Q: The target is PhnG, a phosphonate C-P lyase system protein from Actinomycetes: MDASSASRREWLRVLAMADPSRLSAEWDRWLLKPEVEAVRGPETGLVMVRGRIGAGGDRFNMGEATVSRATLRLRHPALAAELVGEAHVLGSDTRHAWLAAVFDGLLSDDGQRADVLRTVVEPLRAEQEQRDARRRGEASGTRVDFFTMARETS

The starting minibinder is: MRYFYVAFRSGGTVIVFILDEDGDPVSVVIDDVPPDQEYVTIKLPDGREVTVEIDDEDDFFRR

Predicted starting complex, target first:
């Protein structure tokens, strides 16, 4: 309903899809280092992977995968209040979940939000959009193989 | 294209990871869904809509 809720859903998506080594680098450079208390996790759980095949709408279970999560409480004198950050990421990289949760917490602070959006979230979102556009555009690599097959009449 | 998914509730929020045929995550959908709703409809990257059952995250992290 409100813009701040939609904004949070967007940065949670970006942080979850981010390269964890990139998040680690941004955290290492972050000057404000709050005290971080783990409220929940960081931890990995097993989830059921489901799929849909065919036009008939049939569904089936494909097995299990992992999801990692963290809920963190952040404190620092420069923050207006105690912050809570939370994240879920696909896979077993609990450090990724921790990093995403820390930035989610900082993003909830009116004083930190603009800087985290500008330096962390927006660059990652742009990279993810470029990667998605490349996936949609990749079709040309098979033409060489096609010409080779067409010349077998010799 | 076939997609696979993992859908679960965390508090008032539903999180759906969407995976391609290779098992790689290609999208994440995050939405607020009423607590008594067992299903959510999502849009796949190819534009199709699917209705998926919402699991409870607490079932995943048993000790």
């Amino acid at each position: 309903m409100d813009a701040s809720s939609a904004s949070r859903r967007e940065w949670l998506r970006v942080l979850a899809m981010a390269d964890p080594s990139r998040l680690s680098a941004e955290w290492d450079r972050w000057l404000l280092k709050p005290e971080v208390e783990a409220v929940r996790g960081p931890e990995t759980g097993l989830v059921m992977v489901r799929g849909r095949i065919g036009a008939g709408g049939d569904r089936f279970n494909m097995g299990e995968a992992t999801v990692s999560r963290a809920t963190l409480r952040l404190r620092h004198p420069a923050l207006a209040a105690e912050l809570v950050g939370e994240a879920h990421v696909l896979g077993s990289d609990t450090r990724h979940a921790w990093l995403a949760a820390v930035f989610d917490g900082l993003l909830s602070d009116d004083g930190q939000r603009a800087d985290v959006l500008r330096t962390v979230v927006e660059p990652l979102r742009a990279e993810q959009e470029q990667r998605d556009a490349r996936r949609r555009g990749e079709a040309s690599g098979t033409r060489v193989d096609f010409f080779t097959m067409a010349r077998e009449t010799s | 294209m076939r997609y696979f998914y993992v859908a679960f509730r965390s508090g008032g929020t539903v999180i759906v990871f969407i995976l391609d045929e290779d098992g790689d995550p290609v999208s994440v959908v995050i939405d607020d869904v009423p607590p008594d709703q067992e299903y959510v409809t999502i849009k796949l990257p190819d534009g199709r809509e699917v209705t998926v059952e919402i699991d409870d995250e607490d079932d995943f992290f048993r000790r």

How does it sit?

A: Binder F4, V6, F8 and F17 cover a largely hydrophobic strand surface that includes target V47, V49, V67 and L90. Binder V28 and I30 lean against a helix, while D32, E53, D55 and E57 pair with target arginines. All structures and outcomes here are computed rather than measured, and may be mistaken.

Q: What does I30→V + E57→W + F61→Y do?

A: I30 touches target R9, L12 and R13, E57 forms salt bridges with target R40 and R69, and F61 covers target E43 to G45, V67 and R69. Computed binding goes down. V30 keeps only L12 and Y61 only G45. W57 finds nonpolar contacts, apparently too little compensation for these losses and the salt bridges.

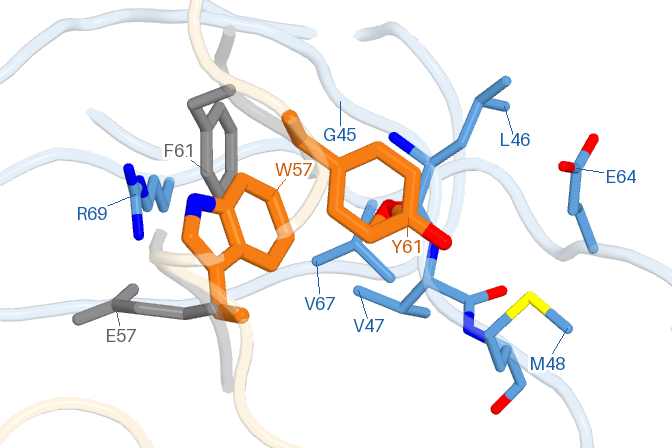
F61→Y and E57→W near target G45, V47, V67 and R69, with old side chains gray, new ones orange and target residues blue. The close-ups each come from a single predicted structure, whose polar contacts are dashed; only those that persist from model to model count as bonds in the text.

Q: And V6→F + V28→E + E53→A?

A: V6 rests on target V47 and V49, V28 on target M17, and E53 pairs with target R50. The mutant scores below the start. F6 reaches further, to target V67 and L90, but the binder shifts, E28 hardly engages and A53 cannot form the salt bridge, which may outweigh that gain.

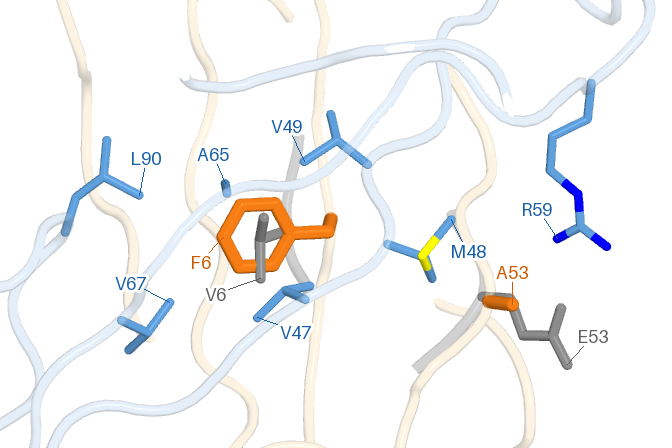
V6→F and E53→A with target V47, V49, V67 and L90.

Q: What about Y5→F + F17→I + E57→D?

A: Y5 shares a backbone hydrogen bond with target R50, F17 contacts target V67 and H88 to L90, and E57 bridges target R40 and R69. Computed binding falls sharply. No reliable placement emerges, so contacts cannot say which mutation is responsible.

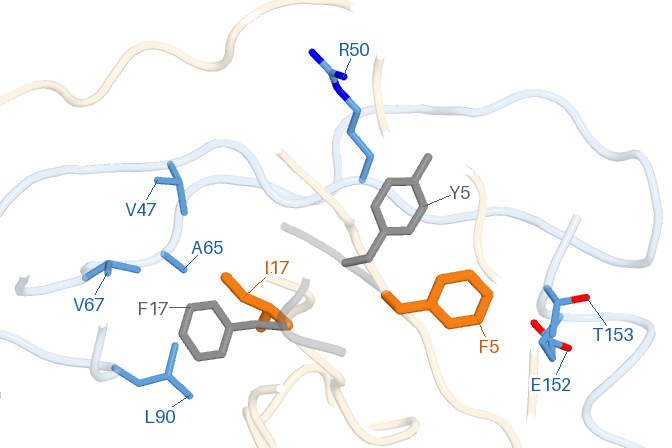
F17→I and Y5→F with target R50, V67 and L90.

Q: How does V26→I + I30→V + E57→F fare?

A: V26 grazes target M17 and R135, I30 lies along the target helix, and E57 holds its arginine partners. This comes out far behind in the prediction, again without a trustworthy structure. Losing the charge at 57 could contribute, but that change is not isolated.

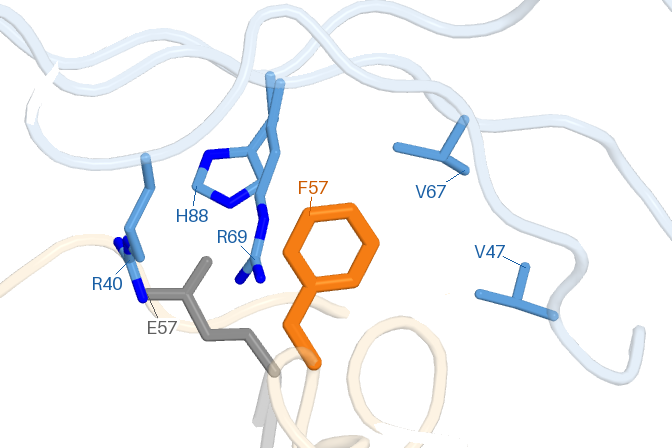
E57→F with target R40, R69 and H88.

Q: What happens with S27→V alone?

A: S27 only brushes target M17. The mutation is predicted to weaken binding greatly. V27 contacts target R13 and M17, but the binder moves, V28 loses M17 and I30 loses target R9. The new contact seems to displace its neighbours.

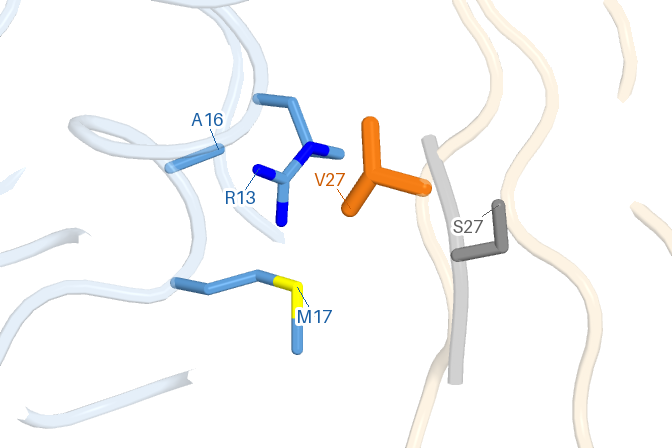
S27→V with target R13, A16 and M17.

Q: And Y5→A?

A: Besides its backbone bond, Y5 lies against target R50 and G51. Computed binding is about unchanged, and the start remains the best design so far. The binder shifts and A5 scarcely reaches R50, suggesting that the ring is dispensable.

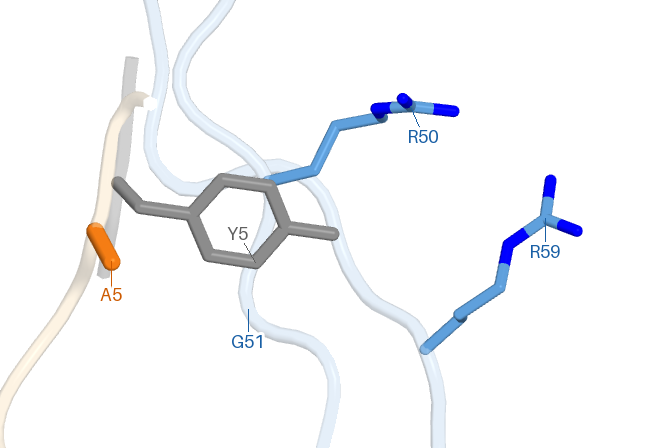
Y5→A with target R50, G51 and R59.

Q: What does the added hydroxyl of F17→Y do?

A: F17 sits among target V67, H88, V89 and L90. The mutation is predicted to destabilize the complex. Y17 hydrogen-bonds to the backbone of H88 and L90 but leaves V67, and in the shifted arrangement binder L19 loses L90. Nonpolar fit probably matters more here than added hydrogen bonds.

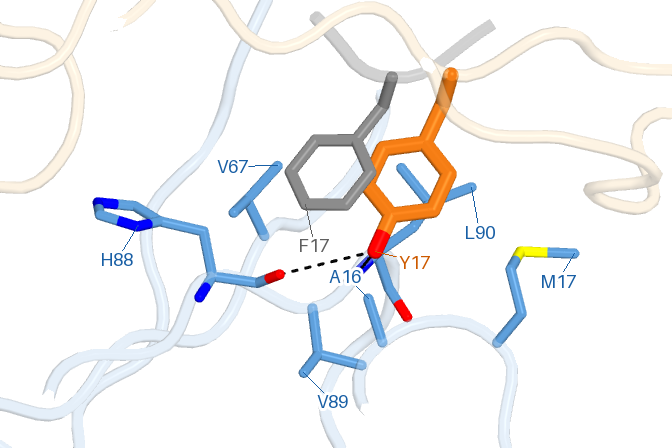
F17→Y with target V67, H88, V89 and L90.

Q: What about V29→I?

A: V29, in the binder's third strand, has no lasting target contact. Computed binding goes up, making this the best design so far. I29 has none either, though binder E57 now also nestles against target R69. The contacts offer no clear explanation; better packing within the binder is one possibility.

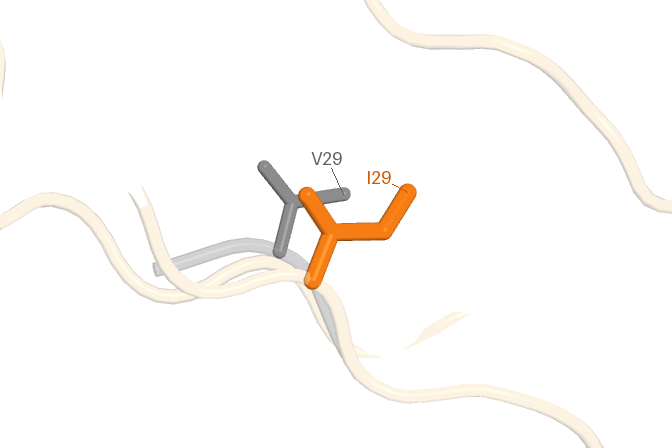
V29→I, with no target residue near enough to draw.

Q: Building on I29, what does S10→Q do?

A: S10 hydrogen-bonds to target E86. The mutant comes out far behind in the prediction, although Q10 bonds to and presses against both E86 and target H88. Those contacts do not explain the drop; perhaps the longer side chain is costly to hold in place.

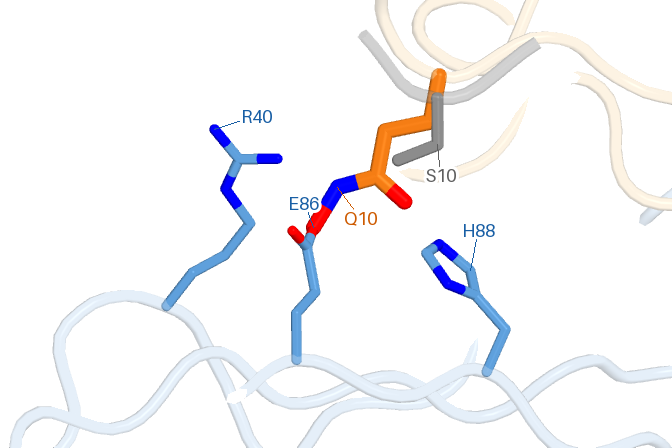
S10→Q with target R40, E86 and H88.

Q: And R63→M?

A: R63, at the binder's tail, forms a salt bridge with target E43. Predicted binding stays about level, and the mutation is not kept. M63 makes no stable contact, and binder S10 loses its bond to target E86. The terminal salt bridge probably contributes little.

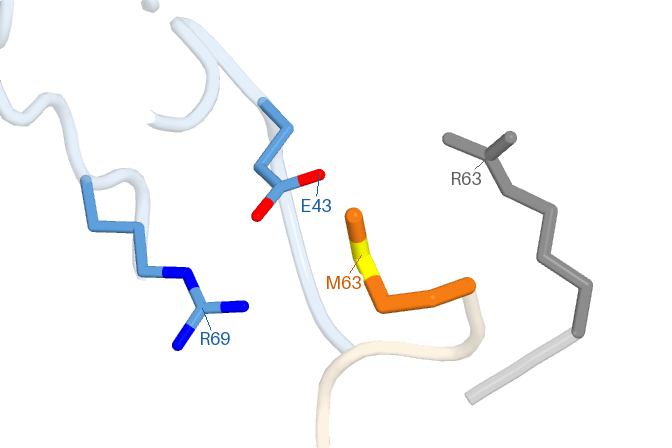
R63→M with target E43 and R69, the old binder overlaid on the new pose.

Q: How about P25→Y + K43→E + D55→E?

A: Loop residues P25 and D55 meet target L90 and R50 respectively, while K43 is off the interface. This scores below the best design so far. Y25 adds target M17 and E55 keeps the salt bridge, but binder E57 and F60 lose packing against target R69 and L46, hinting at a disturbed tail loop.

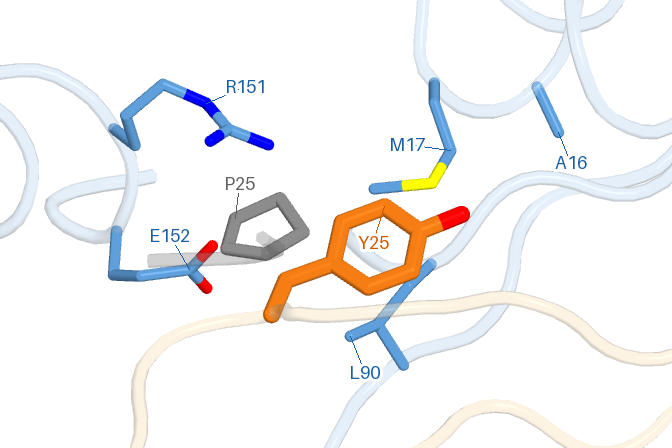
P25→Y with target A16, M17 and L90.

Q: What does F4→I + F17→I + E53→L do?

A: F4 now covers target V49, G51 and I53, F17 the target patch around H88, and E53 pairs with target R50. Computed binding drops steeply. The binder slides, I4 meets target M62, I17 meets target V47, and the salt bridge disappears. The smaller side chains may not anchor the sheet as the rings do, though the lost charge could also matter.

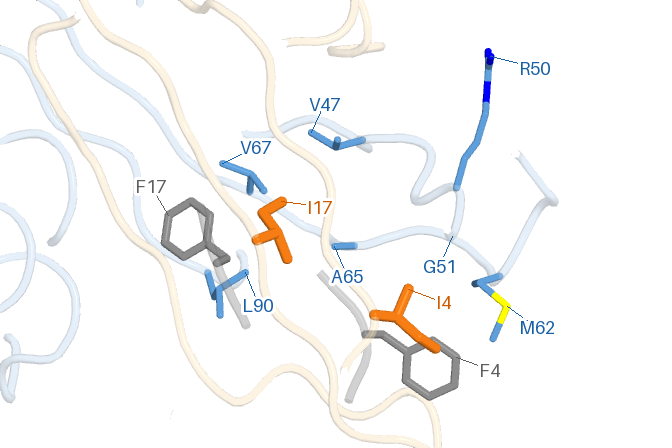
F17→I and F4→I with target V47, M62, V67 and L90.

Q: And F8→L + K43→E + V50→A?

A: F8 touches target V67 and H88; the other two make no persistent contact. The set is predicted to strengthen binding and is carried forward. L8 contacts target V47 and V67, while binder F60 gains target M48 and loses its backbone bond to target L46. Leucine may suit the valine pair, but no single mutation can take the credit.

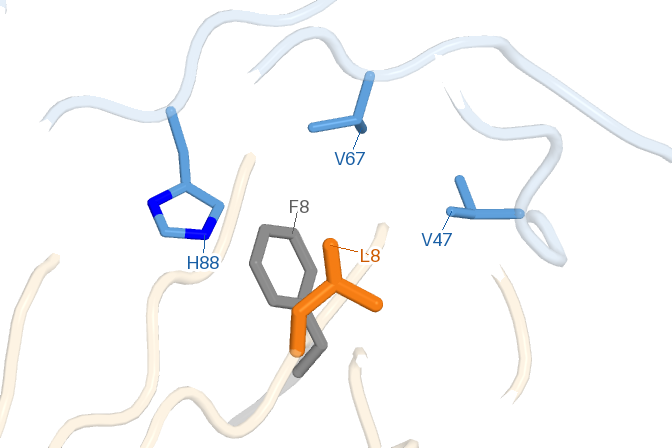
F8→L with target V47, V67 and H88.

Q: From there, what about R2→N + P25→Y + I42→V?

A: R2 skims the target loop from R52 to G54, P25 rests on target L90, and I42 is off the interface. The mutant scores far below the best design so far. Y25 again reaches target M17, while binder V28 loses it and I30 cedes target R9 and L12 to binder I29. The tyrosine may be unsettling the fit along the helix.

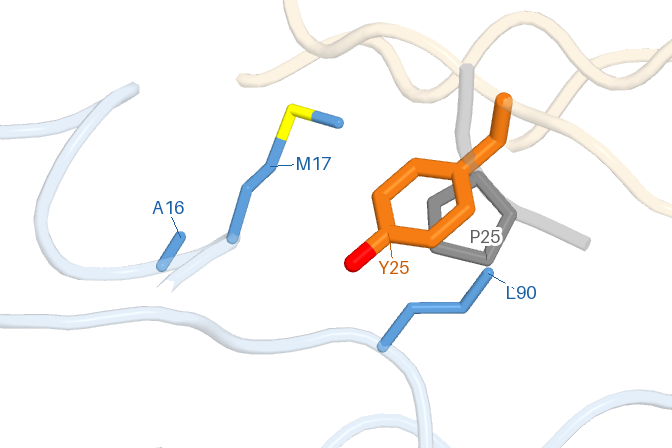
P25→Y beside target A16, M17 and L90.

Q: What happens with M1→P + I42→V + R62→P?

A: None of the three original residues holds a steady target contact. The combination is predicted to stabilize the complex and is kept. P62 just brushes target E43, and binder I30 gains target R13. Proline might stiffen the tail, though the contacts reveal little.

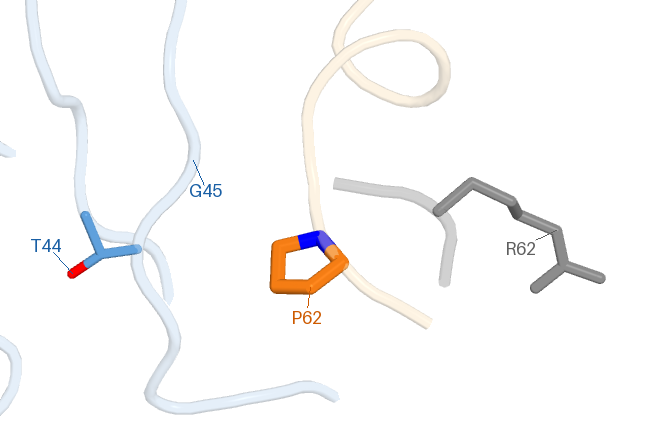
R62→P with target T44 and G45, the old binder overlaid on the new pose.

Q: And F4→Y + V28→S + I30→V?

A: Here F4 touches target V49 and M62, V28 target R13, A16 and M17, and I30 target R9, L12 and R13. Computed binding goes down. Y4 trades M62 for target R50, S28 loses A16 and V30 loses R13, so thinner coverage of the helix is a plausible cause.

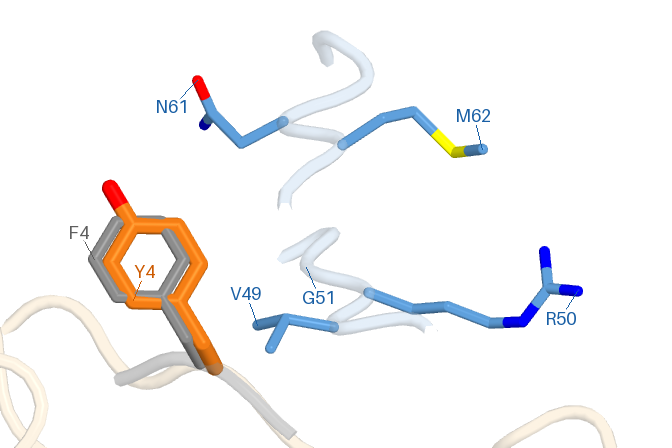
F4→Y with target V49, R50 and M62.

Q: Which design is best overall?

A: The one carrying M1→P + F8→L + V29→I + I42→V + K43→E + V50→A + R62→P. It comes out far ahead of the start in the prediction, with a confidently modelled interface: PRYFYVALRSGGTVIVFILDEDGDPVSVIIDDVPPDQEYVTVELPDGREATVEIDDEDDFFPR

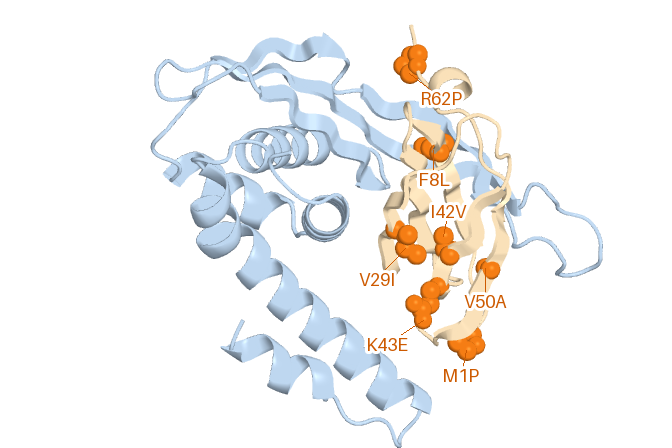
The whole final complex, target pale blue and binder pale orange, with side chains that differ from the start as orange spheres.

Q: What does this target want from a binder?

A: The predictions favor nonpolar side chains over its strands: binder F4, V6, L8 and F17, with F60 and F61 from the tail loop. They favor branched hydrophobic residues, binder V28 and I30, against its helix, and a small serine at 10 beside target E86. Acids meet its arginines, with binder D32 at R9, E53 and D55 at R50, and E57 at R40 and R69. In the best design, binder Y39, A50 and T51 also engage the target loop at R52 and I53.

The clearest things to avoid are tyrosine at 17, glutamine at 10 and valine at 27, each of which adds contacts yet lowers computed binding. Mutants that shorten I30 or replace E53 or E57 also fall behind, though always alongside other changes. The ring at 5 and the charge at 63 appear optional, and positions outside the interface, such as 29, can still improve predicted binding.